Recognition of ribosomal protein bL21 by an antibody Fv

The only tryptophan of large ribosomal subunit protein bL21 lay in the site bound by this Fv, among strands and loops rich in glutamate and glycine. Every structure and every effect on binding described here was computed, not measured.

Target: MYAVFQSGGKQHRVAEGQTVRLEKIEVAPGESVEFGDILMVSNGEDVKIGTPFVSGGKVTAEVVTHGRGEKVKIVKFRRRKHSRTQMGHRQWFTEVKITGISA

Starting Fv: VH: QVQLQQSGAELVRPGASVTLSCKASGYDFTKYYVHWVKQTPVHGLEWIGTISLKQGYRAYNQKFKGKAILTAGKSSSTAYMELRSLTSEDSAVYYCTGKQDDEEYWGQGTLVTVSA VL: DVVMTQTPLSLPVSLGDQASISCRSSQSLDESDGFTYLHWYLQKPGQSPNLLIYKVSNRASGVPDRFSGSGSGTDFTLKISRVEAEDLGVYFCSQNNKSPPTFGGGTKLEIK

Predicted structure:
């Protein structure tokens, strides 16, 4: 079984147990979230397509962590000392684990 | 200037439902989120849940799941919370809050009184 | 749930005194993103809560520098270097590191 849901203007194809990265969600790790903007749900041979969203469709997930995208390392040179500053200035993301799909 | 304007006080009977509203000006619900918080003398401040229209999610404190239902209207810039099957335990001041950049904004609160 | 315990429950002061309010969490407030989402609020009589300090030590916009926050792990402190009349009310700490977000029981800062 898998679903495609819309979040943050992007579509995500997911199955239960899968971990996915989303645009940052303002919810603490360990909290359960419900996504209701479901574009489709497929359960083997049974496929439901939304117009635009599947009625009664829901994807539940648990927030695992928040983080930043890939860091850009910057090495700063100083006359008497060499100092290194590491900077990661990509968009924040939230990693969630899919716990359920229903329609 | 961001303002969150909440609906007026409610006096309701046990078993009824009520819907509270939180209208934003200067705050774009479609890019951000709204939290709802309950305040009572006994339990203090309690987070009820969060809604985001941009990201298409709702999150609920397990304690309030089934009690509270969060919705929002994009065109009206208004968040709503329905409280179901009211009891005296639901008598409280209810706040909506939201964050934009490093600023946090709170509505003025809505008093709900459940009385027979 | 993470329990946030504030001490004292009531803090009588004279204007101009230094005040110190403690907030202890039942679990360490560590986060994989490197932030501790420990916040302080002031609720003046008849008003909604207002953010004072976010992420342990950062003053919210318009908050005087007589307010400072510190701490790590399970132990956090709000200090007011010189209490003014406008500082009176109930102070709450909160955490948003672990689900669900929770608040302390409050500390009433009052005269005498």
């Amino acid at each position: 079984m898998y679903a495609v849901f819309q979040s943050g203007g992007k579509q995500h194809r997911v199955a239960e147990g899968q971990t996915v990265r989303l645009e940052k969600i303002e919810v603490a790790p360990g909290e359960s979230v419900e996504f209701g903007d479901i574009l489709m749900v497929s359960n083997g041979e049974d496929v439901k397509i939304g117009t635009p969203f599947v009625s009664g469709g829901k994807v539940t997930a648990e927030v695992v962590t928040h983080g930043r995208g890939e860091k850009v390392k910057i090495v700063k040179f100083r006359r008497r000392k060499h100092s290194r500053t590491q900077m990661g200035h990509r968009q924040w993301f939230t990693e969630v684990k899919i716990t359920g799909i229903s329609a | 200037q961001v303002q969150l304007q909440q609906s007026g006080a409610e006096l309701v009977r046990p078993g009824a439902s009520v819907t509270l509203s939180c209208k934003a000006s200067g705050y774009d619900f479609t890019k951000y989120y709204v939290h709802w918080v309950k305040q009572t003398p006994v339990h203090g401040l309690e987070w009820i849940g969060t809604i985001s229209l941009k990201q298409g999610y709702r999150a609920y404190n397990q304690k309030f799941k089934g009690k509270a239902i969060l919705t929002a209207g994009k065109s009206s810039s208004t968040a709503y919370m329905e409280l179901r099957s009211l009891t005296s335990e639901d008598s409280a001041v209810y706040y909506c809050t939201g964050k934009q950049d490093d600023e946090e904004y709170w509505g003025q609160g809505t008093l709900v009184t459940v009385s027979a | 749930d993470v329990v946030m315990t504030q001490t004292p429950l009531s803090l009588p002061v004279s204007l101009g005194d230094q005040a110190s309010i403690s907030c202890r969490s039942s679990q360490s407030l560590d986060e994989s993103d490197g932030f501790t989402y420990l916040h302080w609020y002031l609720q003046k009589p008849g008003q909604s809560p207002n953010l004072l300090i976010y992420k342990v030590s950062n003053r919210a916009s318009g908050v005087p520098d007589r307010f400072s926050g510190s701490g790590s792990g399970t132990d956090f402190t709000l200090k007011i270097s010189r209490v003014e009349a406008e500082d009176l009310g109930v102070y709450f700490c909160s955490q948003n590191n672990k689900s669900p977000p929770t608040f302390g029981g409050g500390t009433k800062l009052e005269i005498k």

Numbering is sequential along each chain, rather than by an antibody convention. Each variant was built on the incumbent, the best design so far, and compared with it.

The first variant changed heavy-chain Gly56 to Glu and Ala59 to Gly. In CDR-H2, the glycine had shared a backbone hydrogen bond with target Gly36, and the alanine had rested against target Val27. The predicted result was a large reduction in binding, with no reliable placement on the target. Glutamate may have been crowded or repelled near target Asp37, although the substitutions were not tested apart.

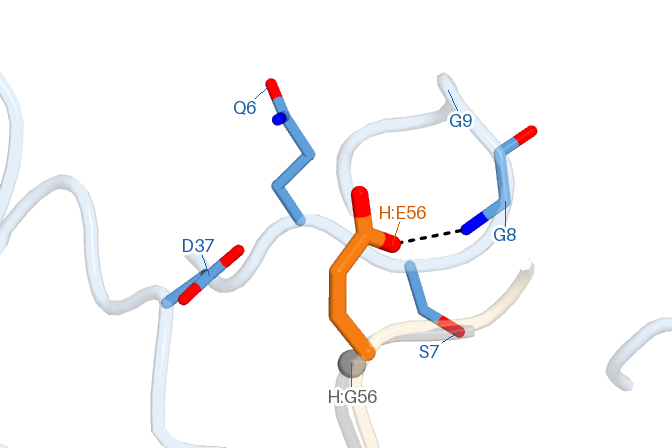
Heavy-chain Gly56 to Glu near target Gln6, Ser7, Gly8, Gly9 and Asp37, with old side chains in gray, new ones in orange and target residues in blue. Only one of the repeated predictions is pictured each time, with dashes for its possible hydrogen bonds; the discussion ignores those that don't recur across predictions.

Next came heavy-chain Arg58 to Ser and light-chain Asn96 to Ile. The arginine had bonded backbone to backbone with target Glu34, while the asparagine had grazed target Ala28. The computed effect on binding was negative. Serine kept the bond, and isoleucine found no lasting contact. Removing a positive charge beside an acidic surface was a possible cost.

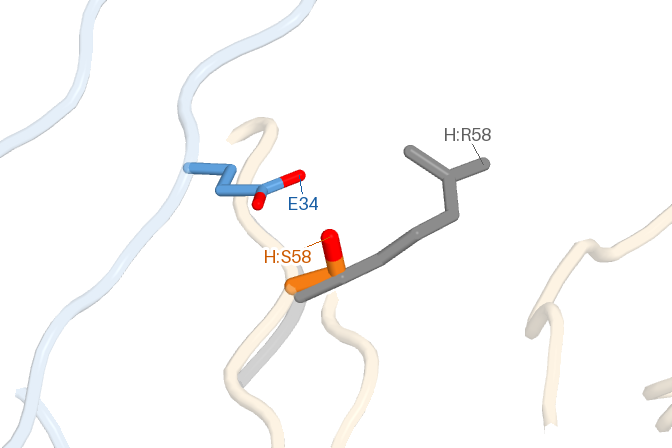
Heavy-chain Arg58 to Ser beside target Glu34.

Another variant paired heavy-chain Gln55 to Tyr with light-chain Ser99 to Ala. The glutamine had hydrogen-bonded to target Ser7 and the backbone of Glu23 and Lys24, and leaned on Ile25. The serine had touched target Gly30 and hydrogen-bonded to Glu31. Predicted affinity rose greatly, and this became the incumbent. Tyrosine kept the Ser7 bond, lay against target Gly8, Glu23 and Ile25, and hydrogen-bonded to Glu23. Alanine stayed against target Gly30 and Glu31 and gained a backbone bond with Pro29. A ring covering more surface and a better-seated CDR-L3 could each have contributed.

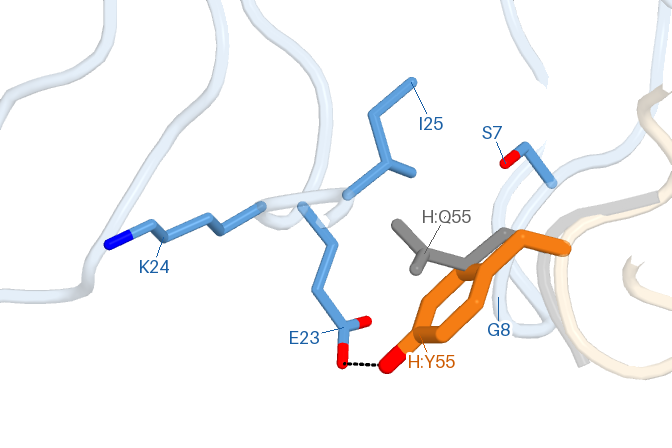
Heavy-chain Gln55 to Tyr among target Ser7, Gly8, Glu23, Lys24 and Ile25.

Heavy-chain Arg58 to Ile was combined with light-chain Phe35 to Pro, altering the backbone partner of target Glu34 and the ring against target Trp92. Modelled association was disfavored relative to the incumbent. The Glu34 bond survived, but proline left Trp92. Heavy-chain Tyr55 lost its bond to target Glu23, and light-chain Ser32 and Asp33 lost polar links to target Thr65 and Lys24. Losing the nonpolar contact with the tryptophan probably contributed.

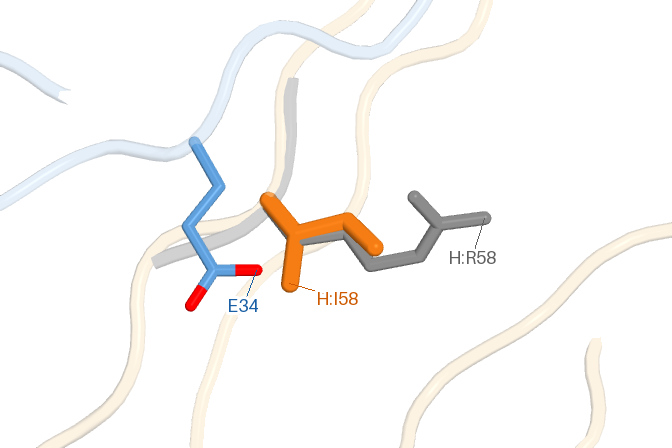
Heavy-chain Arg58 to Ile beside target Glu34.

The following variant carried heavy-chain Gly56 to Ala and Tyr57 to Leu, with light-chain Ser32 to Pro. The glycine had bonded to target Gly36, the tyrosine had covered target Ile25, Val27 and Phe35, and the serine had hydrogen-bonded to target Thr65 and the His66 backbone. Stronger binding was predicted, and all three substitutions were carried forward. Alanine retained its backbone bond and reached target Asp37, while leucine held Ile25 and Phe35. Proline made no stable contact, and light-chain Asp33 lost its contacts with target Lys24, His66 and Trp92. A closer CDR-H2 fit may have outweighed these losses.

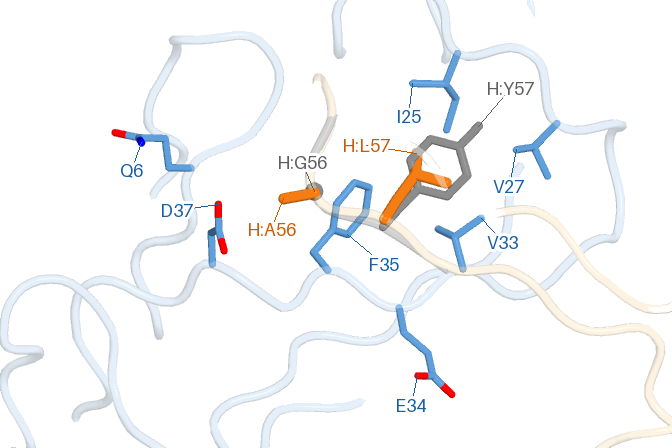
Heavy-chain Tyr57 to Leu and Gly56 to Ala near target Ile25, Val27, Phe35 and Asp37.

Light-chain Asp33 to Ile and Phe35 to Leu concerned residues that had respectively brushed and pressed against target Trp92. The variant was expected to roughly equal the incumbent, which stayed in place. Isoleucine skimmed target His66, and leucine maintained the Trp92 contact, suggesting that an aliphatic side chain could replace the ring.

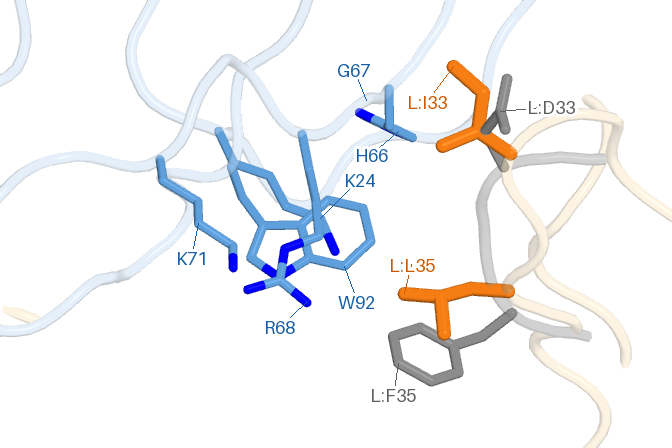
Light-chain Asp33 to Ile and Phe35 to Leu near target Lys24, His66 and Trp92.

Heavy-chain Tyr55 to Trp was tried with heavy-chain Ala59 to Asp. The tyrosine had engaged target Ser7, Gly8, Glu23 and Ile25, while the alanine had lightly met target Val27 and Glu31 through Val33. The pair sharply reduced predicted binding, and no dependable complex emerged. The indole may have been too large, or the aspartate unwelcome near target Glu31.

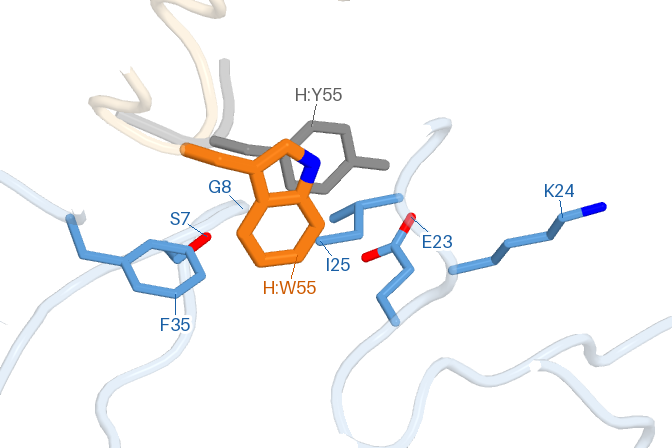
Heavy-chain Tyr55 to Trp, with the variant laid onto the earlier design's pose, near target Ser7, Gly8, Glu23 and Ile25.

Heavy-chain Tyr55 to Ile and Ala56 to Ile replaced that same tyrosine and the alanine against target Asp37. The computed effect was strongly negative. Ile55 only grazed target Gln6, Gly8 and Asp37, and Ile56 kept just the Gly36 bond. Heavy-chain Tyr33 and Lys54 lost bonds to the backbone of target Glu26 and Gly8, although heavy-chain His35 and light-chain Pro101 reached target Glu26 and Ala28. Adjacent branched side chains seemed to have unseated the loop.

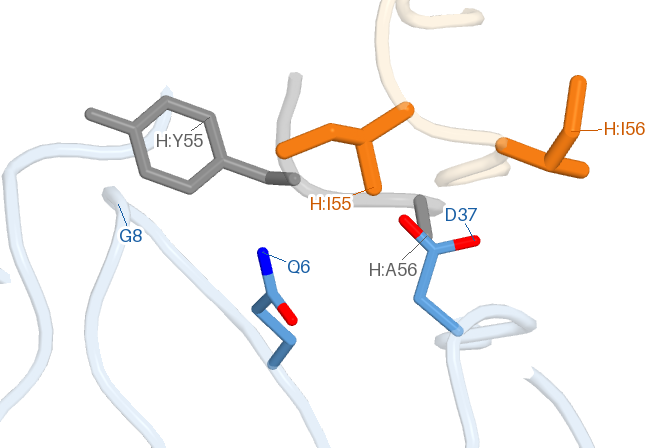
Heavy-chain Tyr55 to Ile and Ala56 to Ile, with the old binder laid onto the new pose, near target Gln6, Gly8 and Asp37.

The same heavy-chain positions, facing target Glu23 and Asp37, then received Tyr55 to His and Ala56 to Ser. Predicted affinity was lowered. Histidine retained target Ser7 and Ile25 but not Gly8 or Glu23, while serine added a hydrogen bond to Asp37. That bond apparently could not compensate for the shorter reach of histidine.

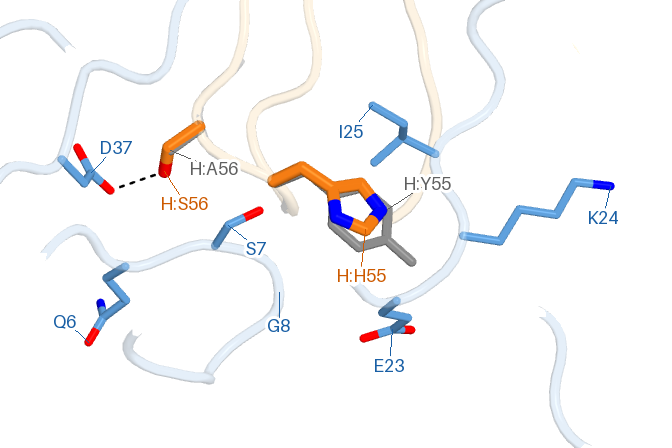
Heavy-chain Tyr55 to His and Ala56 to Ser near target Ser7, Gly8, Glu23, Ile25 and Asp37.

Heavy-chain Ala59 to Leu accompanied light-chain Phe35 to Asp and Lys98 to Arg. The alanine had skirted target Val27, the phenylalanine had lain against target Trp92, and the lysine had brushed target Ala28 and Pro29. The model favored the incumbent over this variant. Leucine pressed against target Val27, Glu31 and Val33, arginine grazed Ala28, and aspartate left Trp92. Light-chain Tyr37 and Ala99 lost their bonds to target Lys24 and Pro29. The added bulk may have displaced the light chain, and aspartate was probably a poor partner for an indole.

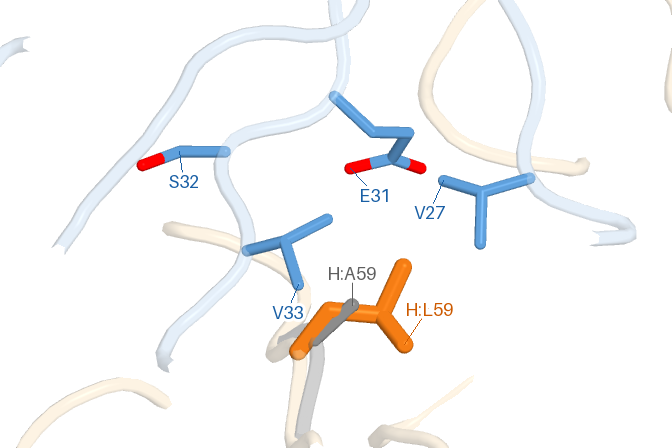
Heavy-chain Ala59 to Leu near target Val27, Glu31, Ser32 and Val33.

Heavy-chain Ala59 to Leu recurred with heavy-chain Tyr33 to His and Lys54 to Gly. The tyrosine had covered target Ile25 and Glu26 and bonded to the Glu26 backbone, while the lysine had paired backbones with target Gly8. Much weaker binding was predicted, and the Fv could not be placed with confidence. A smaller ring and a more flexible CDR-H2 were plausible causes, alongside the leucine.

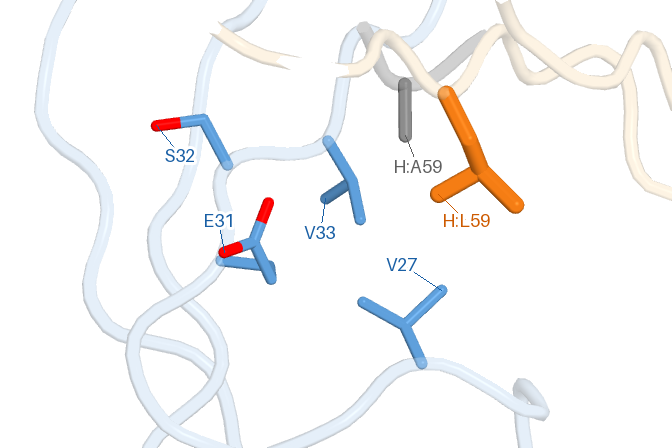
Heavy-chain Ala59 to Leu facing target Val27 and Glu31 through Val33.

Heavy-chain Lys31 to Glu was joined by light-chain Asn97 to Ser. The lysine had made no persistent contact, and the asparagine had only brushed target Ala28 and Pro29. This variant was expected to surpass the incumbent, and replaced it. Neither position changed its contacts, so these did not explain the gain. The effect may have been indirect, since heavy-chain Lys99 formed a salt bridge with target Glu26 and light-chain Asp33 settled against target His66.

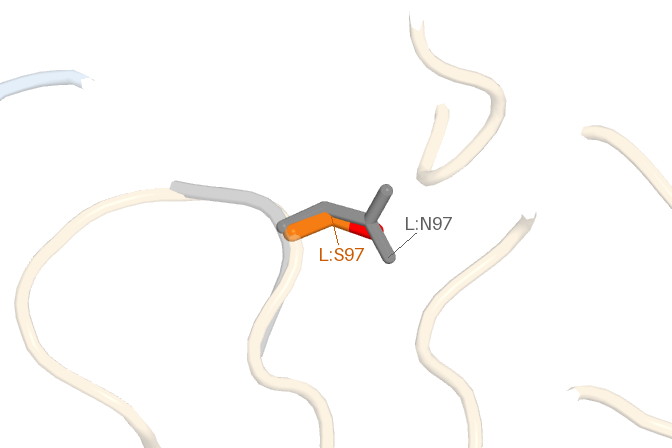
Light-chain Asn97 to Ser, with no target residue close enough to be drawn.

Heavy-chain Arg58 to Ser was then grouped with light-chain Asp33 to Tyr and Phe35 to Pro, at positions contacting target Glu34, His66 and Trp92, respectively. Together they reduced computed binding. The Glu34 backbone bond persisted, but proline again abandoned Trp92. Tyrosine merely skimmed His66 and Trp92, and apparently could not stand in for the missing phenylalanine.

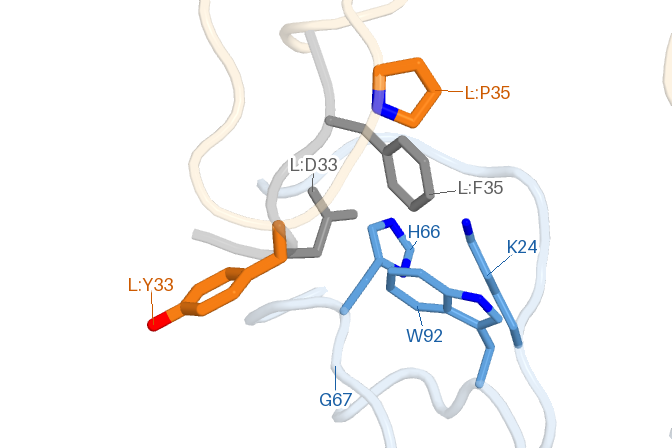
Light-chain Asp33 to Tyr and Phe35 to Pro near target Lys24, His66, Gly67 and Trp92.

A heavy-chain variant combined Tyr33 to Asn, Lys54 to Asn and Lys99 to Arg. The tyrosine had held target Ile25 and Glu26, Lys54 had bonded to target Gly8, and Lys99 had supplied the Glu26 salt bridge. The predicted effect was strongly negative. Asn33 touched only Glu26, arginine gave up the salt bridge, and light-chain Tyr37 lost target Lys24. New bonds from heavy-chain Asn54 to Gly8 and His35 to Glu26 seemingly did not offset the weakened grip on this loop.

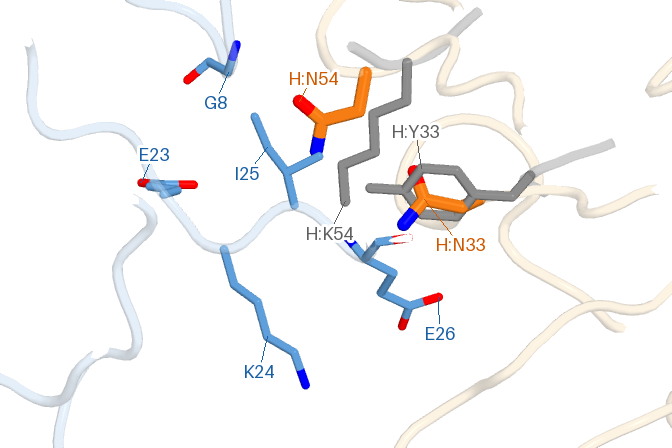
Heavy-chain Lys54 to Asn and Tyr33 to Asn near target Gly8 and Glu23 through Glu26.

Heavy-chain Tyr33 to Glu and Arg58 to Tyr came with light-chain Lys98 to Ile. The original residues had met target Ile25 and Glu26, Glu34, and the edge of Ala28 and Pro29, respectively. Predicted affinity fell steeply. All those contacts remained, and heavy-chain Lys54 gained a salt bridge to target Glu23, but heavy-chain Tyr55 lost its Glu23 bond and Leu57 left Ile25. Each substitution made the Fv more negative, so repulsion from the glutamate-rich site was a likely factor.

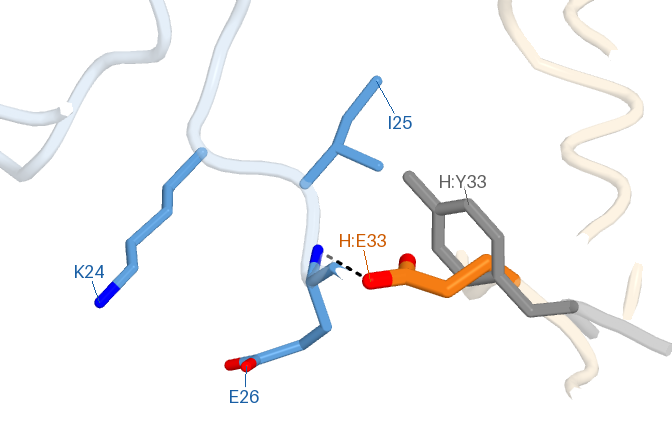
Heavy-chain Tyr33 to Glu near target Lys24, Ile25 and Glu26.

Heavy-chain Tyr33 to Leu was tested with light-chain Asp33 to Asn and Tyr37 to Phe. The heavy-chain tyrosine had held target Ile25 and Glu26, the aspartate had touched target His66, and the light-chain tyrosine had hydrogen-bonded to target Lys24. Modelled association was less favorable than the incumbent's. Leucine lost Ile25 and the Glu26 backbone bond, and phenylalanine lost Lys24. An asparagine bond to the His66 backbone and a heavy-chain Ala59 contact with target Val33 apparently fell short of replacing what the tyrosines had provided.

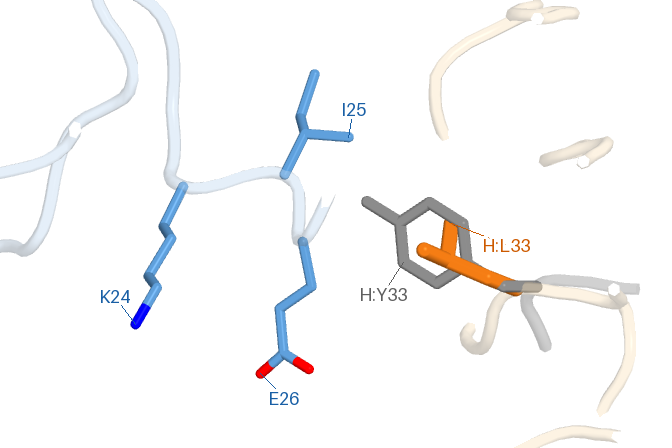
Heavy-chain Tyr33 to Leu near target Lys24, Ile25 and Glu26.

The best design carried heavy-chain Glu31, Tyr55, Ala56 and Leu57, and light-chain Pro32, Ser97 and Ala99. It was predicted to bind far better than the starting Fv, through a confidently modelled interface.

Final Fv: VH: QVQLQQSGAELVRPGASVTLSCKASGYDFTEYYVHWVKQTPVHGLEWIGTISLKYALRAYNQKFKGKAILTAGKSSSTAYMELRSLTSEDSAVYYCTGKQDDEEYWGQGTLVTVSA VL: DVVMTQTPLSLPVSLGDQASISCRSSQSLDEPDGFTYLHWYLQKPGQSPNLLIYKVSNRASGVPDRFSGSGSGTDFTLKISRVEAEDLGVYFCSQNSKAPPTFGGGTKLEIK

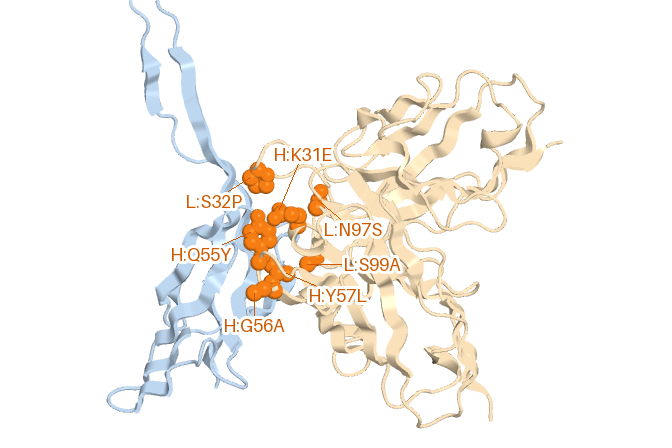
The whole final complex, with the target in pale blue, the binder in pale orange and side chains that differ from the start as orange spheres.

The predictions favored an interface centered on CDR-H2, with heavy-chain positions 54, 56 and 58 bonded to the backbone of target Gly8, Gly36 and Glu34. They preferred tyrosine at heavy-chain 55 against target Glu23 and Ile25, a small alanine at 56, leucine at 57 over Ile25 and Phe35, arginine at 58 and alanine at 59. Target Glu26 was best served by heavy-chain Tyr33 and Lys99. On the light chain, the favored arrangement put phenylalanine or leucine at 35 against target Trp92, a tyrosine at 37 to hydrogen-bond with Lys24, and alanine at 99 beside Pro29 through Glu31.

Because substitutions were always tested in groups, these preferences remained inferences. The predictions argued against bulky residues at heavy-chain 56 and 59, replacement of heavy-chain Tyr33 or Tyr55, proline or aspartate at light-chain 35, and new acidic side chains directly facing the target's own carboxylates.